# Side-chain substitutions in a minibinder for a phasin domain

The target is a phasin domain-containing protein from Amorphus.

Target sequence: MTLGFDDIQKMNQQNLDHAMKSLGTASEGFQAIATELADYSKKSFEDGTAALDQVMNAPSAEKAFEAQATYMKSAYEGMVAEMTKLGELYAGMARDMQKTAQAAVKMPGA

Starting binder sequence: SLRSKISSISSLVDELEAADDDGEEAERRLLKLYYGAWILLMIAEAEGEEEAEEEIISLIERIMRLYKRKRRRRRRR

Predicted complex (target, then binder):
């Protein structure tokens, strides 16, 4: 007899505690992603508004096109950079959740 | 706000359509509105505003139709 009911109950409580901590880590990770998206959206609106003003005030249709084309290139590059940042945040969240889950799995008595 | 900017461009397109002016200045104004509408589309995509994206796409299509019509009328003289 290697484990009694008291030992099993303690292990289950510890596993529940680790699972709840892992859920808390995931919640913090999702909040970081939401914050980054909100910051990106705000910056995109500000940059787009400035570009719109530049287009509307351009002295010629050619200059308006140049302003729009320059903005579109920068906006695309910013979107790619945002996807990279989000990927890094997701990867970090996954590693943190894995560490918490790995700690629970490494409990003695496995 | 994005919605007010969409409305402003749409109103300017309405004015150009109602004026029935086929001159080079009217075409130039339409091109600027076309470029501006593309900028608004990028903002809407960055914000995830799917309904606004659809409105802006329709606006872009409307501007291009009006531009093509004005060019045809100038060529006919």
């Amino acid at each position: 007899m290697t484990l009694g009911f008291d030992d099993i109950q303690k292990m289950n409580q510890q596993n529940l505690d680790h699972a709840m901590k892992s859920l808390g880590t995931a919640s913090e990770g999702f909040q970081a992603i939401a914050t980054e998206l909100a910051d990106y959206s705000k910056k995109s609106f500000e940059d787009g508004t400035a570009a719109l003003d530049q287009v509307m005030n351009a002295p010629s249709a050619e200059k308006a096109f140049e302003a729009q084309a320059t903005y579109m290139k920068s906006a695309y590059e910013g979107m790619v950079a945002e996807m990279t940042k989000l990927g890094e945040l997701y990867a970090g969240m996954a590693r943190d959740m894995q560490k918490t889950a790995q700690a629970a799995v490494k409990m003695p008595g496995a | 706000s994005l919605r007010s900017k969409i409305s402003s461009i749409s109103s300017l397109v309405d004015e150009l359509e109602a004026a029935d002016d086929d001159g080079e200045e009217a075409e130039r104004r339409l091109l600027k509105l076309y470029y501006g509408a593309w900028i608004l589309l990028m903002i809407a995509e960055a914000e995830g505003e799917e309904e606004a994206e659809e409105e802006i796409i329709s606006l872009i299509e409307r501007i291009m139709r009006l531009y093509k019509r004005k060019r045809r009328r100038r060529r006919r003289r």

Every structure and every effect on binding described here comes from computation rather than laboratory measurement.

## Design 1: valine in place of Met42

Problem: Met42, on the binder's second helix, rests against target Tyr71, Met72 and Ala75. What does the shorter valine do?

Solution: Predicted binding is essentially unchanged, so the starting design remains the parent sequence, the best so far. Valine keeps the Tyr71 and Met72 contacts, suggesting that reaching Ala75 is optional.

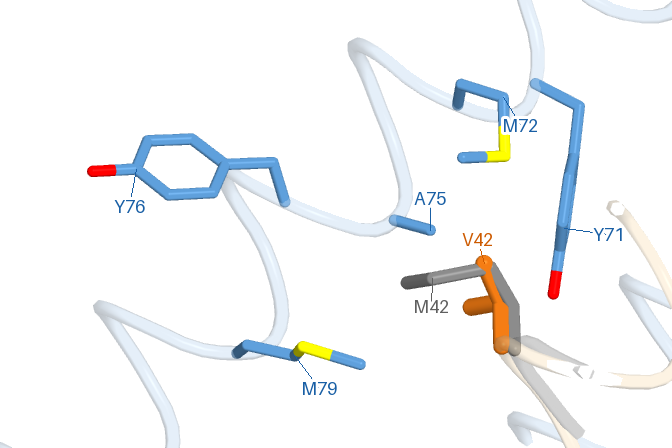
Valine (orange) in place of binder Met42 (gray), with target residues including Tyr71, Met72 and Ala75 in blue. Here and below, any dashes link polar atoms that lie close in one sampled model; the text counts only contacts that most of the models share.

## Design 2: tyrosine in place of Ala46

Problem: Further along that helix, binder Ala46 touches target Tyr40. How does tyrosine fare here?

Solution: Predicted affinity decreases sharply. The complex cannot be modelled reliably, perhaps because a large, rigid ring has no room at this position.

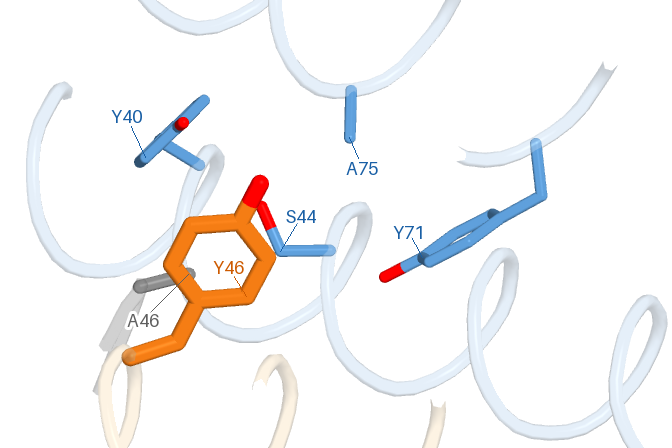
Tyrosine in place of Ala46, with target Tyr40, Ser44, Tyr71 and Ala75.

## Design 3: phenylalanine in place of Tyr35, leucine in place of Ile43

Problem: On the second helix, binder Tyr35 meets target Ala64, Phe65 and Gln68, while binder Ile43 meets target Phe45 and Gly48. What follows when both are exchanged for similar residues?

Solution: The design is a far poorer predicted binder, with no dependable binding arrangement. Either the missing hydroxyl or leucine's different branching could be responsible.

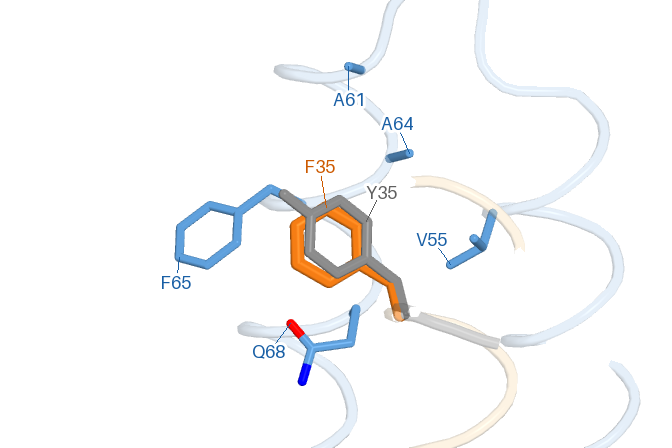
Phenylalanine in place of Tyr35, overlaid on the parent's pose, with target Ala64, Phe65 and Gln68.

## Design 4: glutamine in place of Arg28

Problem: Binder Arg28, early in the second helix, lies against target Ala61. What does a shorter, neutral glutamine change?

Solution: Predicted affinity increases, and this design becomes the parent sequence. Glutamine only grazes Ala61, but binder Leu31 now packs there. Removing arginine may let these nonpolar side chains settle together.

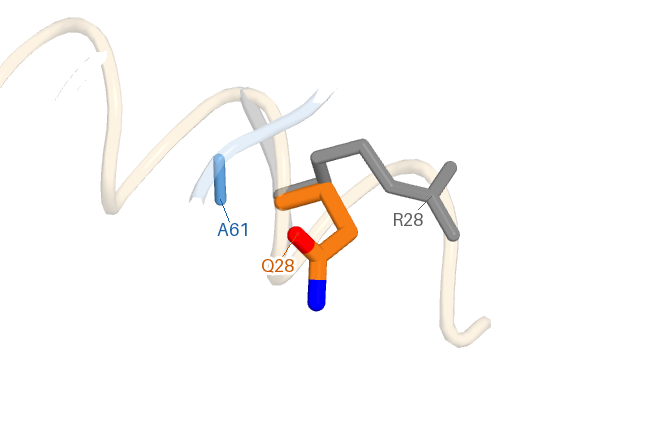
Glutamine in place of Arg28, with target Ala61.

## Design 5: lysine in place of Ala46

Problem: Binder Ala46 offers target Tyr40 just a methyl group. What happens with a long, charged lysine?

Solution: Predicted binding stays level, and the parent sequence stands. Lysine hydrogen-bonds to Tyr40 and reaches target Ala75 and Met79. Flexibility probably lets it fit where tyrosine does not, though its extra contacts bring no net gain.

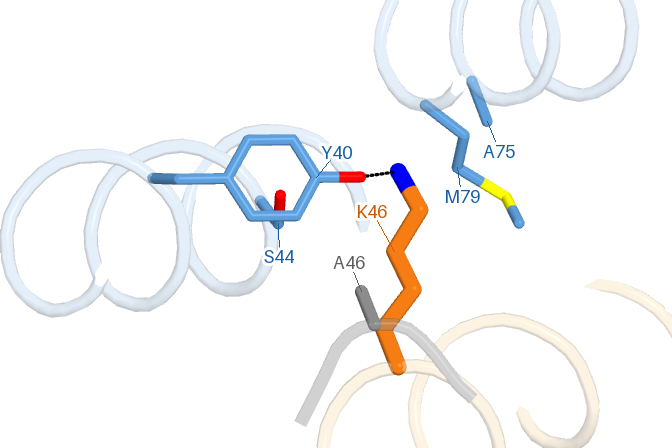
Lysine in place of Ala46, with target Tyr40, Ala75 and Met79.

## Design 6: leucine in place of Glu47

Problem: Glu47, on the binder's second helix, only brushes target Ser41 and Phe45. How does leucine compare?

Solution: Predicted binding is improved, and the substitution joins Gln28 in the parent sequence. Leucine packs against Ser41, while binder Ala46 loses contact with target Tyr40. A nonpolar group is likely easier to shield from water here than a carboxylate.

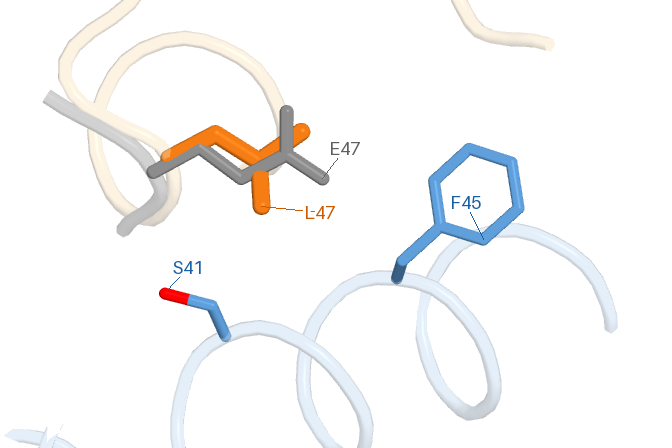
Leucine in place of Glu47, with target Ser41 and Phe45.

## Design 7: histidine in place of Lys5

Problem: From the first helix, binder Lys5 lies across target Phe45, Thr49 and Leu52. What is the effect of histidine?

Solution: Predicted affinity hardly moves, so lysine stays. Histidine gives up Phe45 but retains Thr49 and Leu52, which may be enough. Binder Ala46 also regains target Tyr40.

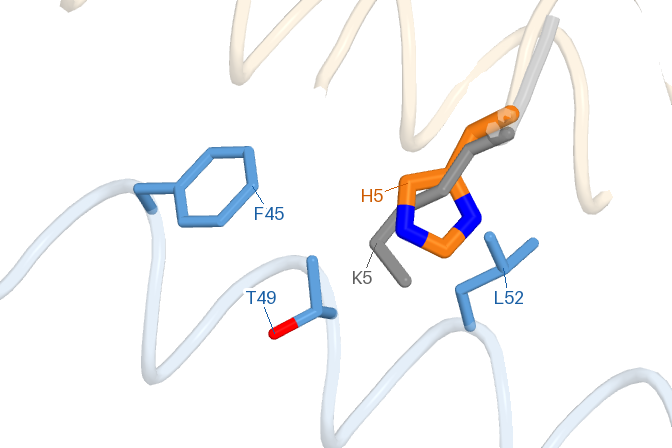
Histidine in place of Lys5, with target Phe45, Thr49 and Leu52.

## Design 8: lysine in place of Leu2, arginine in place of Lys32

Problem: Binder Leu2, on the first helix, skims target Phe45. Binder Lys32, on the second, leans on target Met56 and hydrogen-bonds to the target backbone at Ala58. What does this pair of substitutions do?

Solution: Predicted binding is greatly reduced. Lys2 finds no lasting partner, Arg32 trades both old contacts for target Ser60, and binder Lys5 leaves target Thr49. The lost hydrogen bond is a plausible cause, but either substitution could contribute.

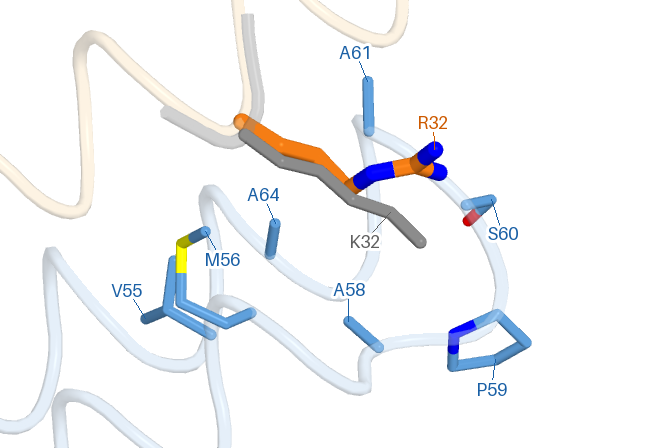
Arginine in place of Lys32, with target Met56, Ala58 and Ser60.

## Design 9: arginine in place of Leu2

Problem: Binder Leu2 is just within reach of target Phe45. How does arginine perform there?

Solution: The design is a poorer predicted binder, although arginine makes fuller contact with Phe45. The contacts do not explain the loss; a positive charge may be unfavorable near the start of this helix.

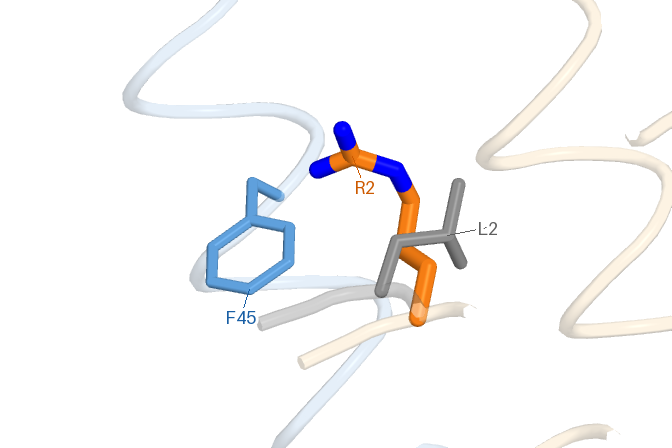
Arginine in place of Leu2, with target Phe45.

## Design 10: valine in place of Tyr35, leucine in place of Ile39

Problem: Binder Tyr35 covers target Ala64, Phe65 and Gln68. Binder Ile39, a turn away, nestles among target Gly48, Ala51, Leu52, Val55, Gln68 and Tyr71. What comes of changing both?

Solution: Predicted affinity decreases steeply, and the binder's placement becomes uncertain. Removing the ring, altering the branching, or both may spoil the fit at the center of the interface.

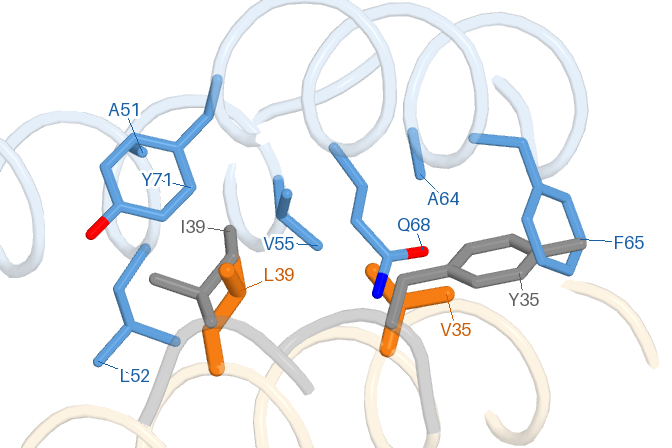
Valine in place of Tyr35 and leucine in place of Ile39, with target Leu52, Phe65, Gln68 and Tyr71.

## Design 11: phenylalanine in place of Leu40

Problem: Leu40, midway along the binder's second helix, lightly touches target Leu52. What does an aromatic ring do here?

Solution: It makes a much poorer predicted binder. Phenylalanine presses against Leu52, but binder Lys5 loses both that residue and target Thr49. The ring may crowd the first helix away from the target.

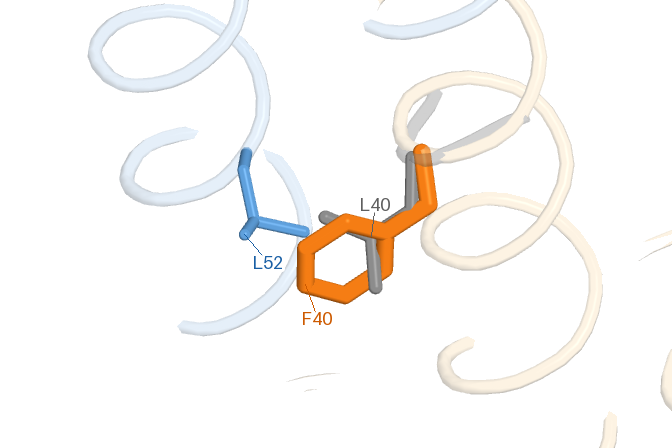
Phenylalanine in place of Leu40, with target Leu52.

## Design 12: tyrosine in place of Gly36

Problem: Binder Gly36, on the second helix, has only marginal contact with target Leu52, Val55 and Met56. What happens when it gains a side chain?

Solution: Predicted binding is reduced. Tyrosine meets Leu52 and Met56, and binder Ile43 and Ala46 gain contacts. However, binder Lys5 and Leu33 lose target Thr49 and Met56, respectively, suggesting that the bulk shifts the surrounding packing.

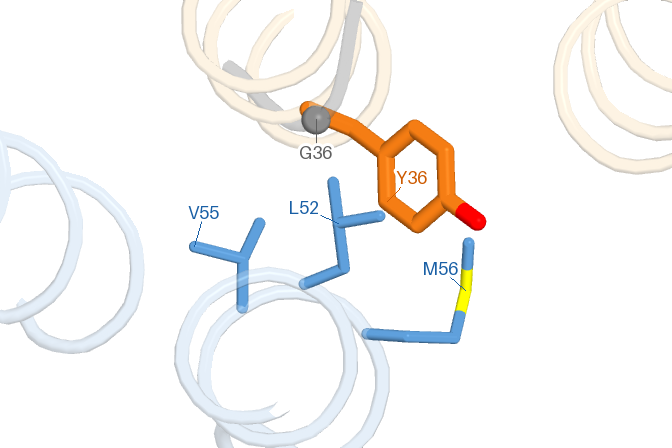
Tyrosine in place of Gly36, with target Leu52, Val55 and Met56.

## Design 13: tryptophan in place of Leu33

Problem: Binder Leu33, also on the second helix, sits against target Met56. How does the larger tryptophan compare?

Solution: Predicted binding is about the same, and leucine is retained. Tryptophan keeps Met56, which binder Ile9 now also touches. The position apparently accommodates extra bulk without benefiting from it.

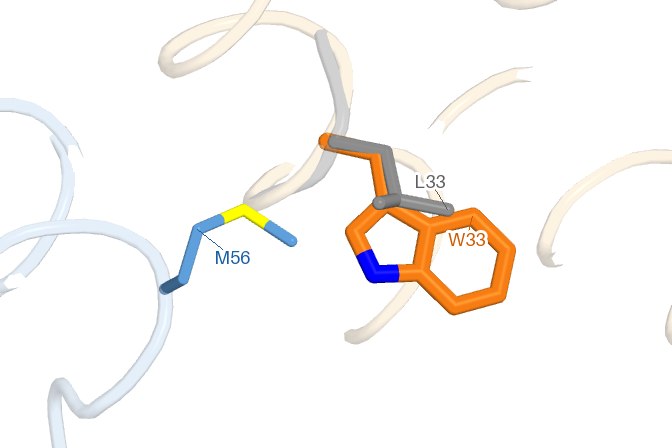
Tryptophan in place of Leu33, with target Met56.

## Design 14: valine in place of Trp38

Problem: Trp38, on the binder's second helix, makes glancing contact with target Gln68 and Met72. What results from shrinking it to valine?

Solution: Predicted affinity decreases. Valine touches the same pair faintly, and binder Met42 loses target Ala75. Since Design 1 tolerates that loss, valine's weak preference for helices may be a better explanation.

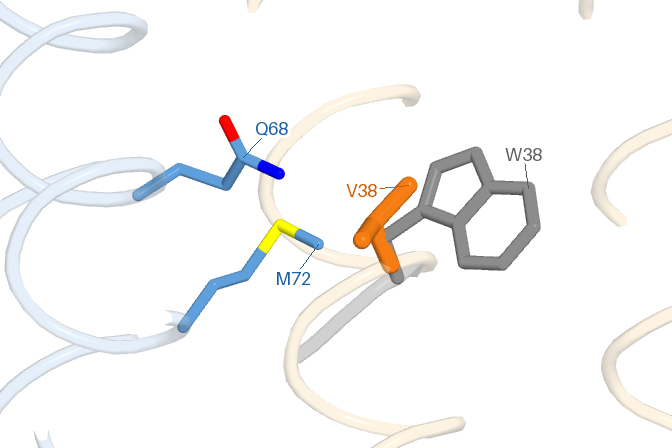
Valine in place of Trp38, with target Gln68 and Met72.

## Design 15: glutamine in place of Ile43

Problem: Binder Ile43 lies over target Phe45 and Gly48. What difference does a polar amide make?

Solution: Predicted binding is strongly reduced. Glutamine keeps both contacts and hydrogen-bonds to the Phe45 backbone, while binder Lys5 swaps packing for a hydrogen bond at target Thr49. These bonds probably cannot repay the cost of burying an amide against a nonpolar patch.

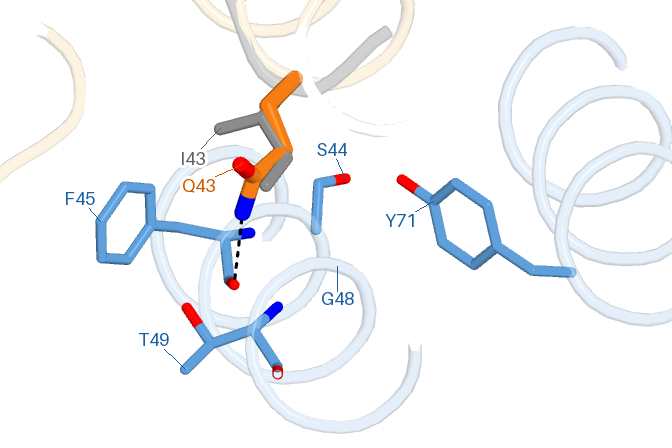
Glutamine in place of Ile43, with target Phe45, Gly48 and Thr49.

## Design 16: methionine in place of Leu2

Problem: Binder Leu2 scarcely reaches target Phe45. What does the longer methionine do?

Solution: Predicted affinity holds steady, and the parent sequence is kept. Methionine packs against Phe45 as arginine does but without the penalty, consistent with a preference for an uncharged residue.

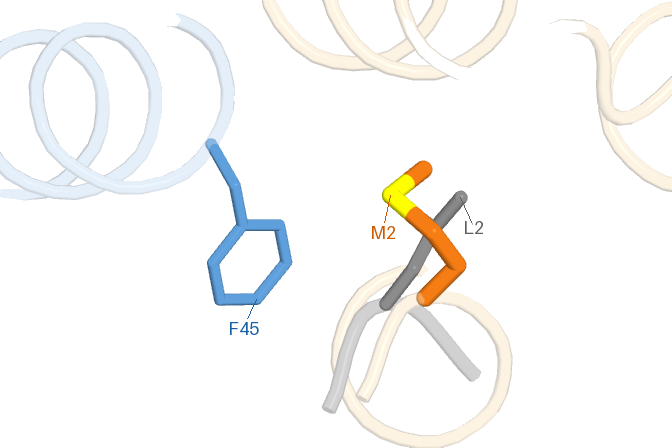
Methionine in place of Leu2, with target Phe45.

## Design 17: glutamine in place of Trp38, valine in place of Ile39

Problem: Binder Trp38 grazes target Gln68 and Met72, while binder Ile39 sits amid target Gly48, Ala51, Leu52, Val55, Gln68 and Tyr71. How do two smaller residues fare?

Solution: The design is a better predicted binder and becomes the parent sequence. Glutamine packs against Gln68, valine keeps all of isoleucine's partners except Val55, and binder Ala46 recovers target Tyr40. Less bulk may seat the helix better while valine preserves isoleucine's branching, but neither substitution can be credited alone.

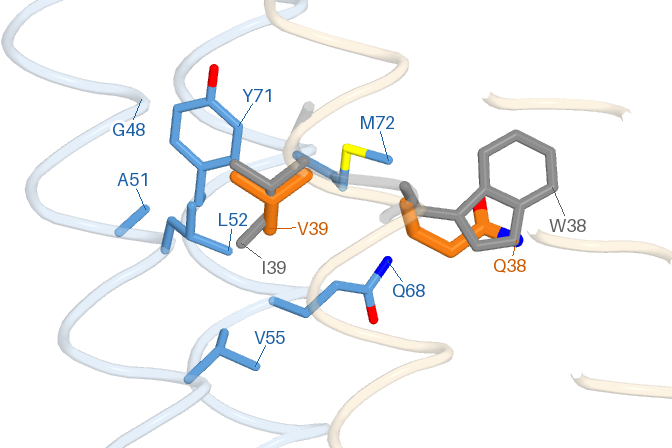
Glutamine in place of Trp38 and valine in place of Ile39, with target Ala51, Leu52, Gln68 and Tyr71.

## Design 18: asparagine in place of Lys5

Problem: Binder Lys5 spans target Phe45, Thr49 and Leu52. What follows from a short, neutral asparagine?

Solution: Predicted affinity decreases greatly. Asparagine reaches only Leu52, and binder Leu40 and Ala46 lose their packing against the target. It seems to offer too little reach and nonpolar surface compared with lysine or histidine.

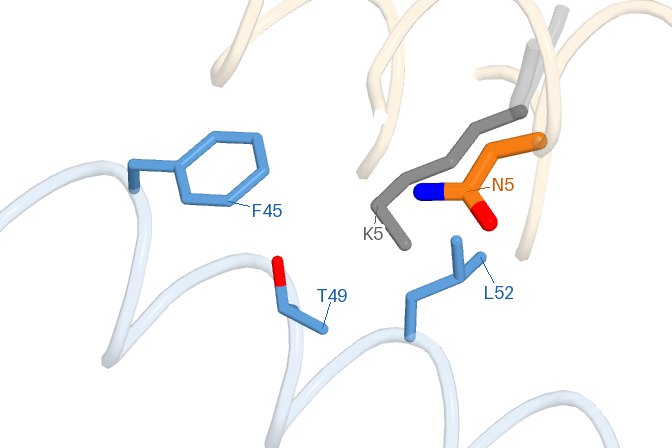
Asparagine in place of Lys5, with target Phe45, Thr49 and Leu52.

## Design 19: glutamine in place of Met64

Problem: Met64, on the binder's third helix, has no consistent contact with the target. What is the effect of glutamine?

Solution: Predicted binding is effectively unchanged, and methionine stays. Glutamine also finds no partner, presumably because the position lies outside the interface.

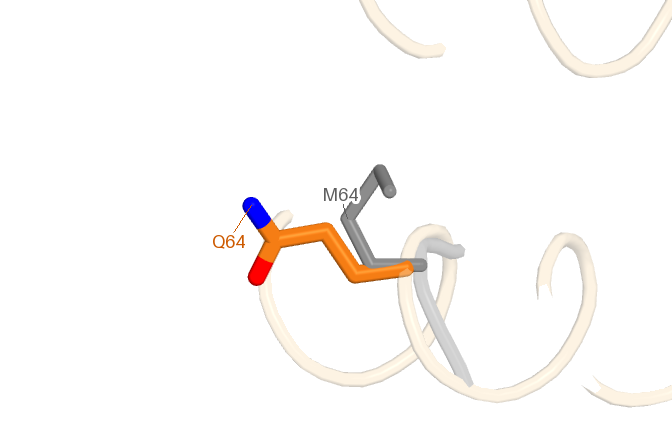
Glutamine in place of Met64, with no target residue near enough to show.

## The best design and what the target wants

Design 17 is the best overall and a far better predicted binder than the start. It carries glutamine in place of both Arg28 and Trp38, valine in place of Ile39, and leucine in place of Glu47.

Final binder sequence: SLRSKISSISSLVDELEAADDDGEEAEQRLLKLYYGAQVLLMIAEALGEEEAEEEIISLIERIMRLYKRKRRRRRRR

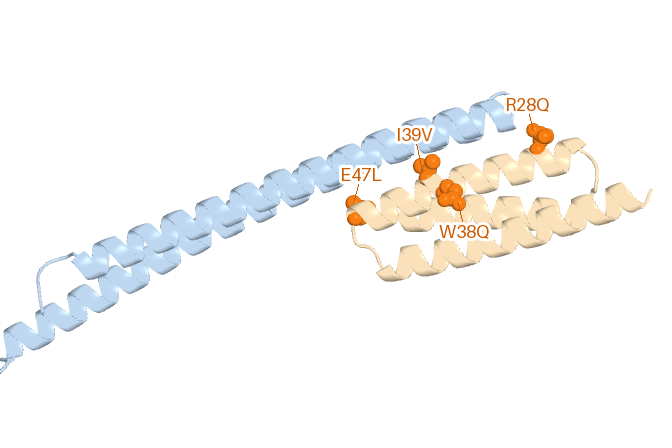
The final complex, with the target pale blue, the binder pale orange and side chains that differ from the start as orange spheres.

The predictions favor a largely nonpolar face on the binder's second helix. Tyr35 covers the patch around target Phe65, compact Val39 fits between target Leu52 and Tyr71, and hydrophobic residues at binder positions 42 and 43 meet target Met72 and Phe45. Around this core, they favor uncharged residues at binder positions 28 and 47, glutamine at 38 when paired with Val39, and keeping Lys32, which hydrogen-bonds to the target backbone. On the first helix, position 5 does best with a side chain that packs against target Thr49: wherever that packing is seen to disappear, predicted binding is reduced.

The predictions disfavor aromatic bulk at binder positions 36, 40 and 46, a polar amide at 43, asparagine at 5, arginine at 2 and valine at 38. They give little reason to add a contact if doing so buries a polar group or displaces packing already in place.